# Reshaping a minibinder for a YbaB/EbfC family protein

The target is a YbaB/EbfC DNA-binding family protein from Actinomycetes, or possibly one domain of it. Its site is a largely helical surface that mixes hydrophobic and charged side chains.

Target sequence: MAAGIPDGGGLLDPDGARDRLAAWKGRIDQLAADTKAMSDRLQALRVTHADGNGLAEVTVDSVGALVDLRLGQRIQRVAPDVVARTIMDTVREAKRQLADRSQEIIADTVGTESAAGRAIAERVSQQLRTDDTDAAGPDDRYRGW

The 63-residue starting minibinder: MSLVEKMAYELALRAVRHGFKSEAEIESFGFDAFLAEEWAEMSEAERRRFKREYRRSFRRLRR

The two are predicted to dock like this:
Amino acid sequence: MAAGIPDGGGLLDPDGARDRLAAWKGRIDQLAADTKAMSDRLQALRVTHADGNGLAEVTVDSVGALVDLRLGQRIQRVAPDVVARTIMDTVREAKRQLADRSQEIIADTVGTESAAGRAIAERVSQQLRTDDTDAAGPDDRYRGW
Amino acid sequence: MSLVEKMAYELALRAVRHGFKSEAEIESFGFDAFLAEEWAEMSEAERRRFKREYRRSFRRLRR
């Protein structure tokens, strides 16, 4: 026997630590796989949104940064402050869609059924909400909506 | 090797096998998320030992 002393002593069995490790290993393997899948999909996530009047189309990346902005010829027929407000509203909506799609990815990968999965999902959600405070224009006094 | 250190090795192994590029990625999601009840039961000394062995093992397995 590789387990050492065969006796009726009970709780000093060396295999107890091995049994806890084996059970733990099965649990973390699935979580690591699901977390990697989630991370890859989140990092690839992009959202493109256009306003309803054909003035602006924006693309935000996975952290909410504006990475593309396209303006339609109709901007020549509206006041510049209307164009500016439209762009900011369009970005705001794109970020809302980004958050929604991120939640779908989290649910489809790590899920919400385990405490570990919920903890990971909450941390990812916090990271995305923090990025939302940087979507406002240059006035930092107007960061929270 | 202690149980805490074996657990750290096993987490590092799986992180590498599933394609994580650095030890910091798992750390950014939190050891409490991956270890759950086992993390809550560790002393501060055990948590420090876990982190040290996890980082050492991750770097070794990536080579």

Every structure and outcome here reflects a computer prediction of the interface rather than a laboratory measurement.

Initially, binder helix 1 runs along the target from L21 to A33, while helix 2 reaches target T35, I120 and R123. Each mutant is made from and compared with the template, the best design so far. Edits always belong to the binder, and target residues are marked as such.

## Mutant 1

What is the expected binding outcome of F20W+F34V relative to the template?

Result: Likely impaired. In helix 2, F34 rests against target L31, A32, T35 and I120, and the smaller valine keeps only target L31. In the preceding loop, W20 hydrogen-bonds to the target A32 backbone but gives up F20's contact with target K36. Lost packing may explain the decline, though neither edit is isolated.

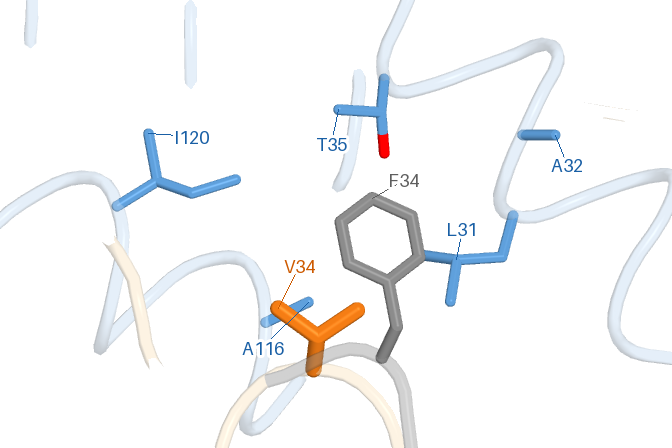
F34V near target L31, A32, T35 and I120, with the old side chain gray, the new one orange and target residues blue. In every panel, a dashed line is a polar contact in that particular model; the description keeps to bonds found in a majority of the models.

## Mutant 2

How would you characterise the binding outcome of E10D+R14Q?

Result: Greatly impaired binding is predicted. In helix 1, E10 lies against target K25, while R14 spans target K25, I28 and D29, forming a salt bridge with the last. Both replacements are shorter, and glutamine has no charge to pair with aspartate. The binder shifts, Q14 hydrogen-bonds to target S39, and binder L11 leaves target I28. The original pair may help align this helix.

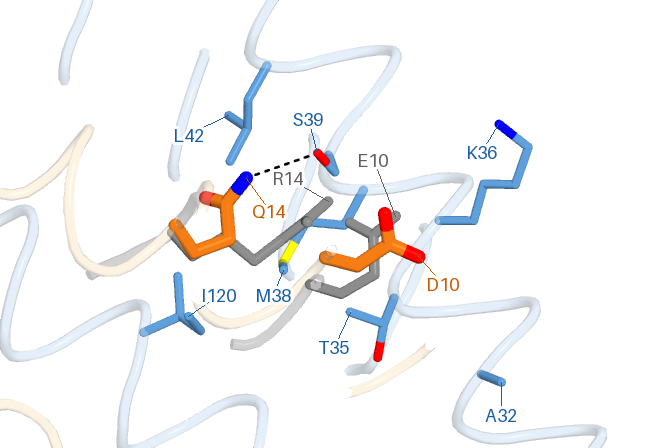
E10D and R14Q with target A32, T35, K36 and S39.

## Mutant 3

Is H18Y an upgrade?

Result: No, it is a large predicted downgrade. H18, at the end of helix 1, hydrogen-bonds to target D29 and touches target A32 and A33. Tyrosine meets target A32 and K36 without that bond, and binder F34 loses target T35. The longer side chain probably fits this spot less well.

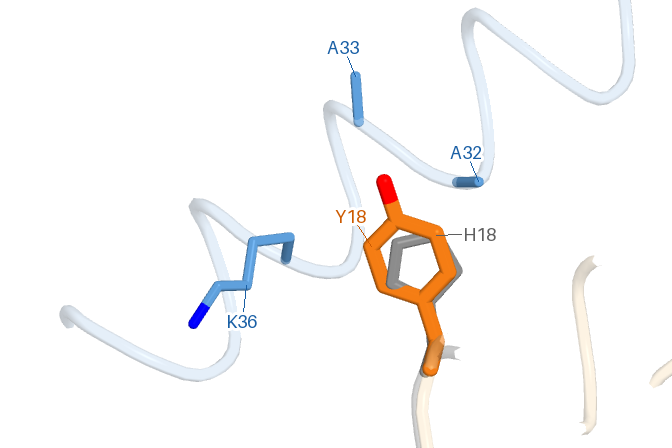
H18Y with target A32, A33 and K36.

## Mutant 4

True or false: would G30D favor binding relative to the template?

Result: False; it is expected to disfavor binding strongly. G30 in helix 2 only grazes target R123, and the mutant cannot be placed reliably on the target. Aspartate near arginine looks attractive, but there may be too little room for a side chain.

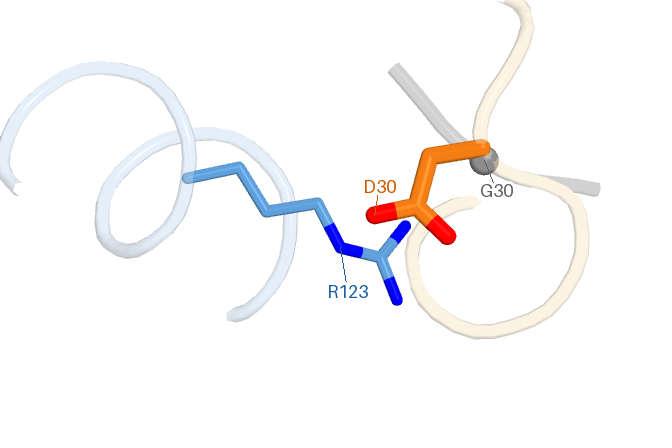
G30D overlaid on the template's pose, with target R123.

## Mutant 5

In which direction does F34L push binding?

Result: Nowhere; predicted binding stays about level, and the template is retained. Leucine keeps target I120 but drops target L31, A32 and T35. Meanwhile, binder M7 and G19 gain backbone hydrogen bonds with target W24 and K36 respectively, which may compensate. An aromatic ring at position 34 appears dispensable.

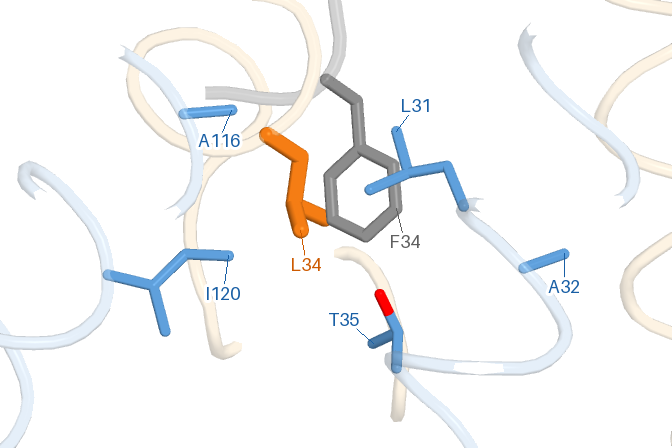
F34L with target L31, A32, T35 and I120.

## Mutant 6

What binding outcome should be expected from L35G?

Result: Likely improved, so this mutant becomes the template. Glycine gives up the contact L35 makes from helix 2 with target W24, and the binder repositions. Binder L11 now meets target W24, L3 reaches target L12, and G19 forms a backbone hydrogen bond with target K36. Removing the leucine may permit a better overall fit, even though H18 loses its bond to target D29.

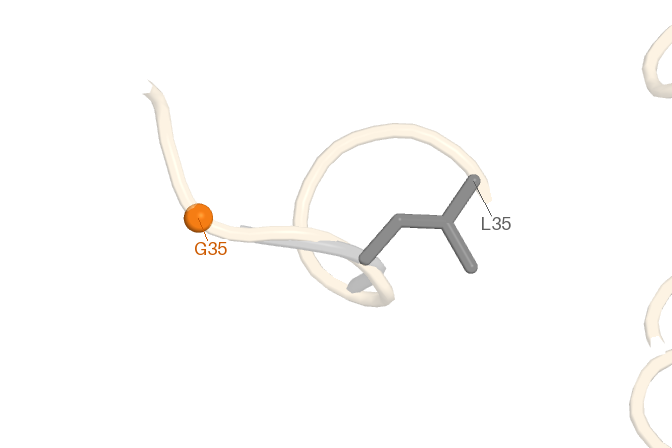
L35G, with no target residue near enough to draw.

## Mutant 7

How is the effect of F29M+S43Q on binding best described?

Result: Severely impaired binding, as modelled. In the new template, F29 of helix 2 covers target I28, L31 and A32. Methionine instead meets target T35 and M38 in a shifted arrangement, and binder E10 loses its salt bridge with target K25. Loop position 43 has no lasting target contact in either form, so the missing ring is the likelier, though unproven, cause.

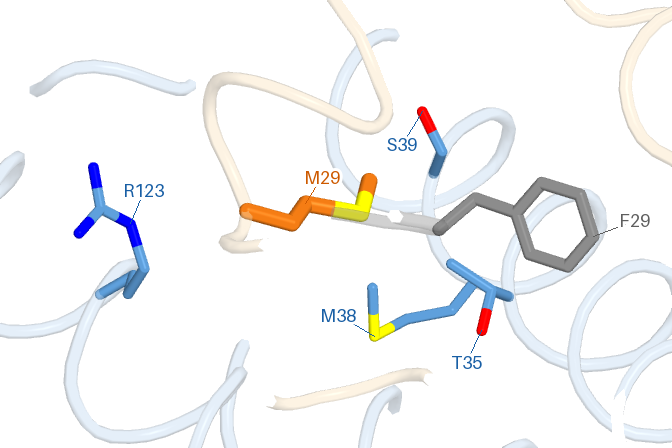
F29M with target T35, M38, S39 and R123.

## Mutant 8

Does E38Q count as an upgrade?

Result: No, it is a predicted downgrade. Loop residue E38 forms a salt bridge with target R27, whereas glutamine finds no steady partner. Binder F31 and F34 also lose some packing. Because glutamine is similar in size but neutral, the negative charge is probably what matters.

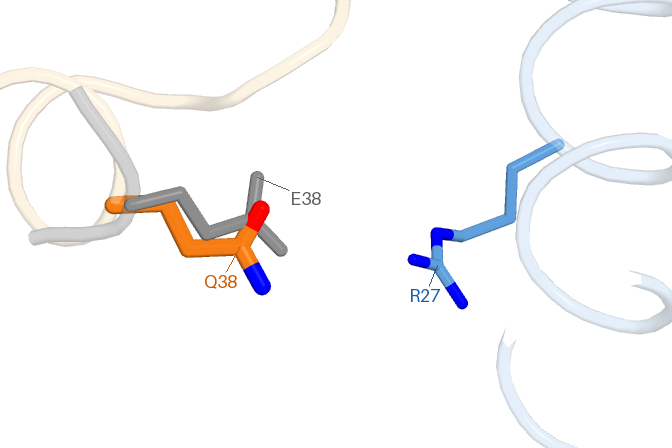
E38Q with target R27.

## Mutant 9

Is it true or false that E46W would favor binding?

Result: False; computed binding is much worse. Neither side chain at this helix 3 position holds a consistent target contact. Nevertheless, the binder moves, separating its L3 from target L12 and breaking the salt bridge between E10 and target K25. Local contacts do not explain why.

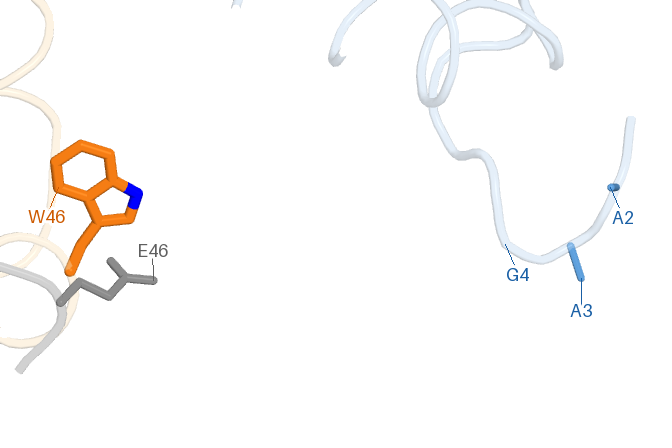
E46W with target A2, A3 and G4.

## Mutant 10

Which way does G19W+S28L push binding?

Result: Sharply downward, by prediction. Loop residue G19 has a backbone hydrogen bond with target K36, and S28 in helix 2 brushes target T35, M38, A116 and I120. With both enlarged, no dependable bound arrangement emerges. Tryptophan may distort a turn suited to glycine, or leucine may crowd the interface.

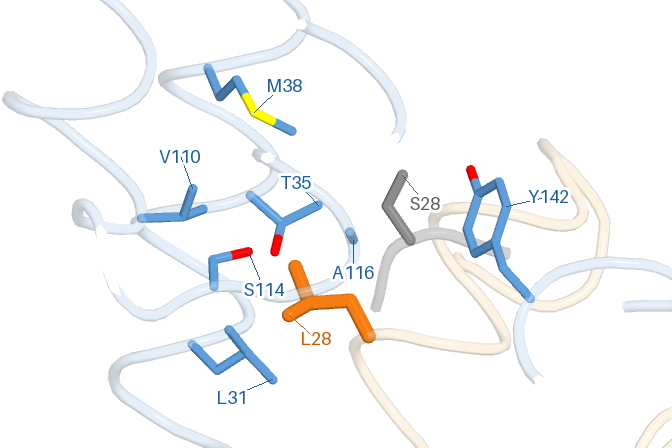
S28L overlaid on the template's pose, with target L31, T35, M38 and A116.

## Mutant 11

How is S28V+K51H expected to bind relative to the template?

Result: Likely less well. Valine turns serine's glancing contacts into packing against target T35, M38, A116 and I120, and binder E27 gains a salt bridge with target R123. However, histidine loses the contact K51 makes from helix 3 with target W145, and binder F31 leaves target A115 and D139. The losses seem to outweigh the gains, with each edit's share unknown.

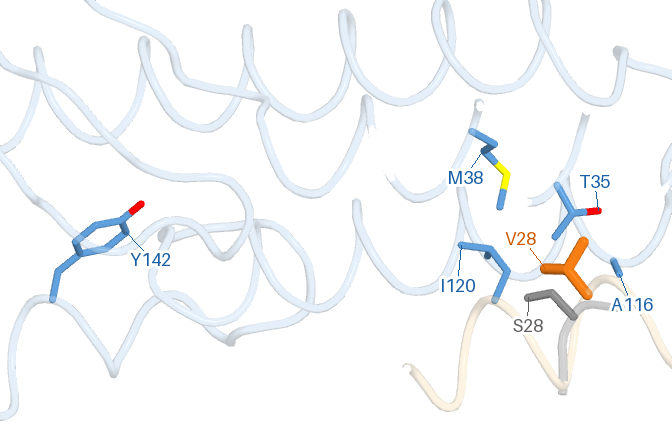
S28V with target T35, M38, A116 and I120.

## Mutant 12

How would you characterise binding after F31Y+Y54E?

Result: Heavily impaired binding is expected. F31 in helix 2 sits against target A115, A116 and a patch near the target's C-terminus (D139, R141, Y142, W145). Y54 in helix 3 also touches target W145. The edits add a hydroxyl to one ring and replace the other with a charge, either of which could disturb packing. The mutant's placement is too uncertain to tell which.

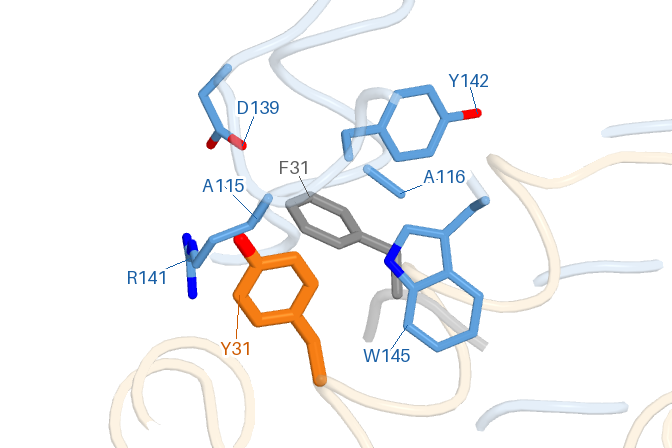
F31Y overlaid on the template's pose, with target A115, A116, Y142 and W145.

## Mutant 13

Is F31L+F50A an upgrade?

Result: Yes, it is a predicted upgrade, and both edits join L35G in the template. Leucine keeps target A115 and A116 while releasing the C-terminal patch, and alanine in helix 3 drops F50's contact with target W145. As the binder resettles, H18 regains its hydrogen bond to target D29, F29 meets target T35, and E38 meets target W24. Shedding the rings may let the binder sit better on the helical site, but the credit belongs to the pair.

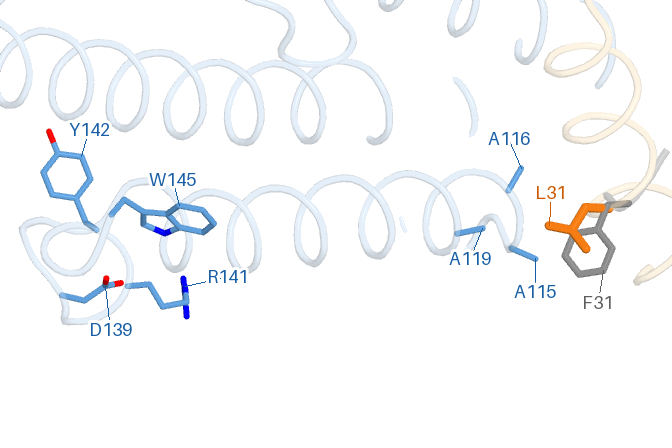
F31L with target A115, A116, Y142 and W145.

## Mutant 14

True or false: would E25T+F29Y favor binding?

Result: False; modelled binding is strongly disfavored. E25 in helix 2 forms a salt bridge with target K36 and a hydrogen bond with target S39, while F29 lies against target L31, A32 and T35. The mutant has no trustworthy docked position. Threonine would ease repulsion from target D40 but forfeit the salt bridge, and tyrosine's hydroxyl may suit the largely nonpolar patch poorly.

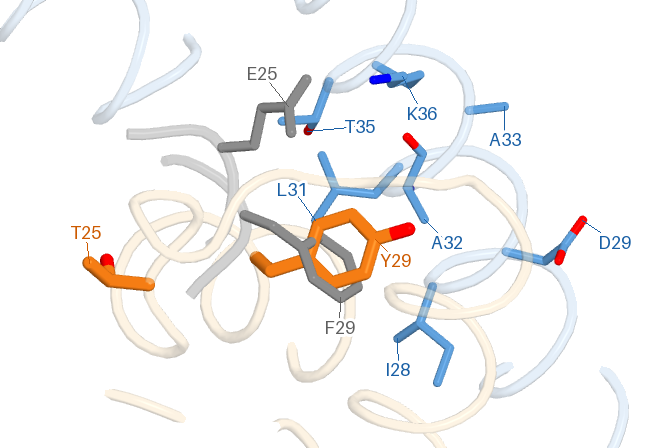
E25T and F29Y overlaid on the template's pose, with target L31, A32, T35 and K36.

## Mutant 15

In which direction does G19Y+F29T move binding?

Result: Predicted binding falls steeply, and where the mutant sits is unclear. Tyrosine may strain the loop where G19 makes its backbone bond with target K36. Small, polar threonine is unlikely to cover target L31, A32 and T35 as F29 does. Either could be responsible, since neither position has been edited alone.

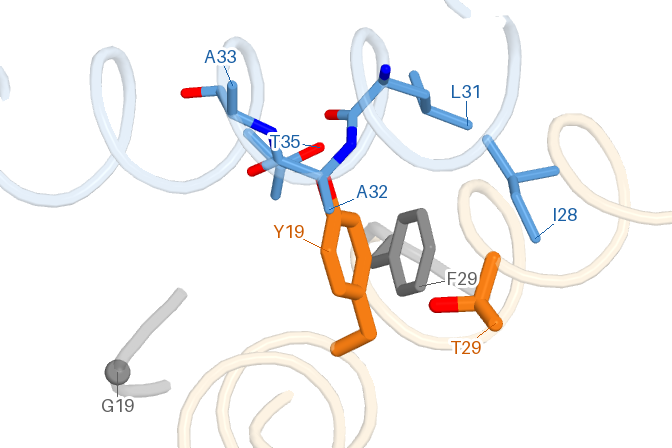
G19Y and F29T overlaid on the template's pose, with target I28, L31, A32 and T35.

## Mutant 16

What is the expected effect of H18A+D32N on binding?

Result: Likely much impaired. Alanine cannot make H18's hydrogen bond to target D29. In helix 2, D32 hydrogen-bonds to target S114 and the backbone of target A115 and A116, whereas asparagine merely touches target L31 and A116. A carboxylate is well suited to accepting bonds from hydroxyl and backbone NH groups, so both edits plausibly remove polar anchors.

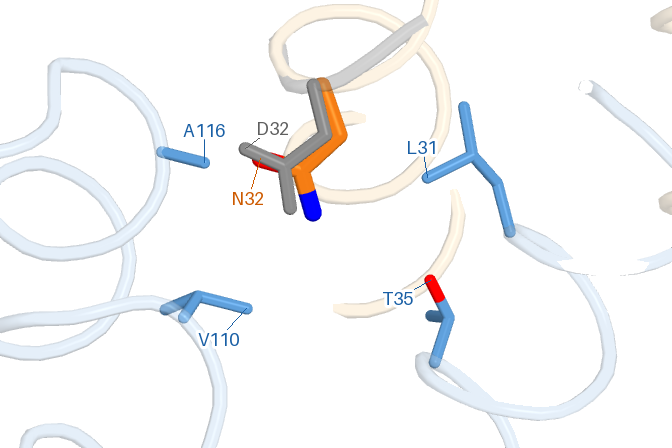
D32N with target L31, T35, V110 and A116.

## Mutant 17

Would F20Y be an upgrade?

Result: No, it is computed to be a major downgrade. F20 nestles against target A32, T35 and K36. Tyrosine adds hydrogen bonds to the backbone of target A32 and K36 but loses target T35, and the binder slides, drawing F29 off target L31 and A32. Accommodating the hydroxyl seems to cost more than the new bonds return.

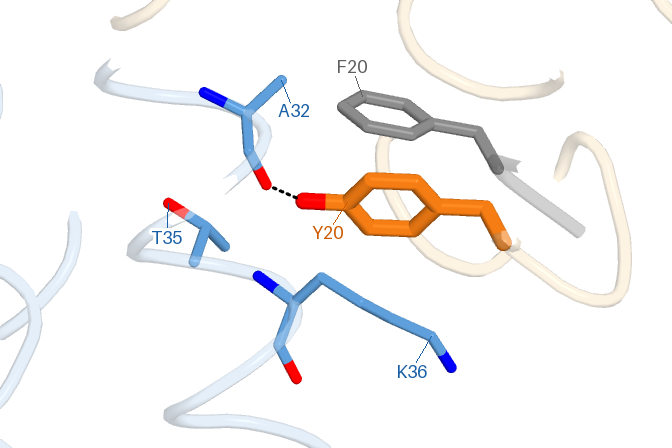
F20Y with target A32, T35 and K36.

## The best design and what the target wants

The best design is mutant 13, carrying F31L+L35G+F50A. Its interface is confidently modelled, and it is predicted to bind far better than the start.

Final sequence: MSLVEKMAYELALRAVRHGFKSEAEIESFGLDAFGAEEWAEMSEAERRRAKREYRRSFRRLRR

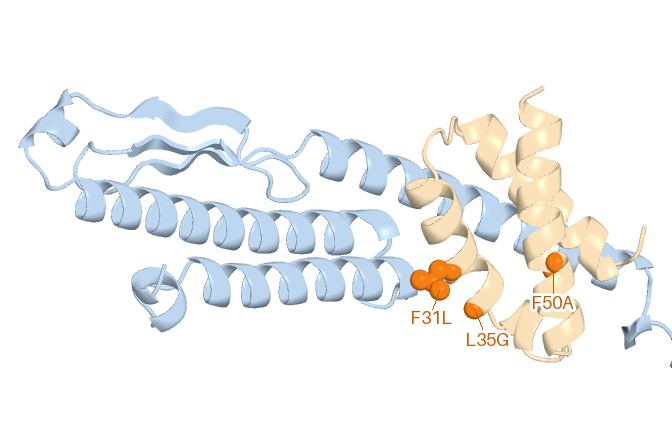
The whole final complex, with the target pale blue, the binder pale orange and side chains that differ from the start as orange spheres.

The predictions favor a hydrophobic strip along the target helix: binder M7 and L11 on target W24 and I28, and phenylalanines at binder positions 20 and 29 around target A32 and T35. They also favor less bulk elsewhere, with glycine at 35 and, as a pair, alanine at 50 and leucine at 31, the latter facing target A115 and A116.

Around that packing, the favored design has matched polar partners: H18 for target D29, E38 for target R27, E10 for target K25, E25 for target K36 and S39, and D32 for target S114 through A116. It also keeps R14 against target I28 and D29, and glycine at 19. Single edits support H18, F20 and E38, while the case for E10, R14, G19, E25, F29 and D32 rests on contacts and combined edits.

The predictions disfavor tyrosine at binder position 18 or 20, aspartate at 30, neutral glutamine at 38 and tryptophan at 46. They also caution against adding a hydrogen bond or a patch of packing if it displaces the binder's other contacts.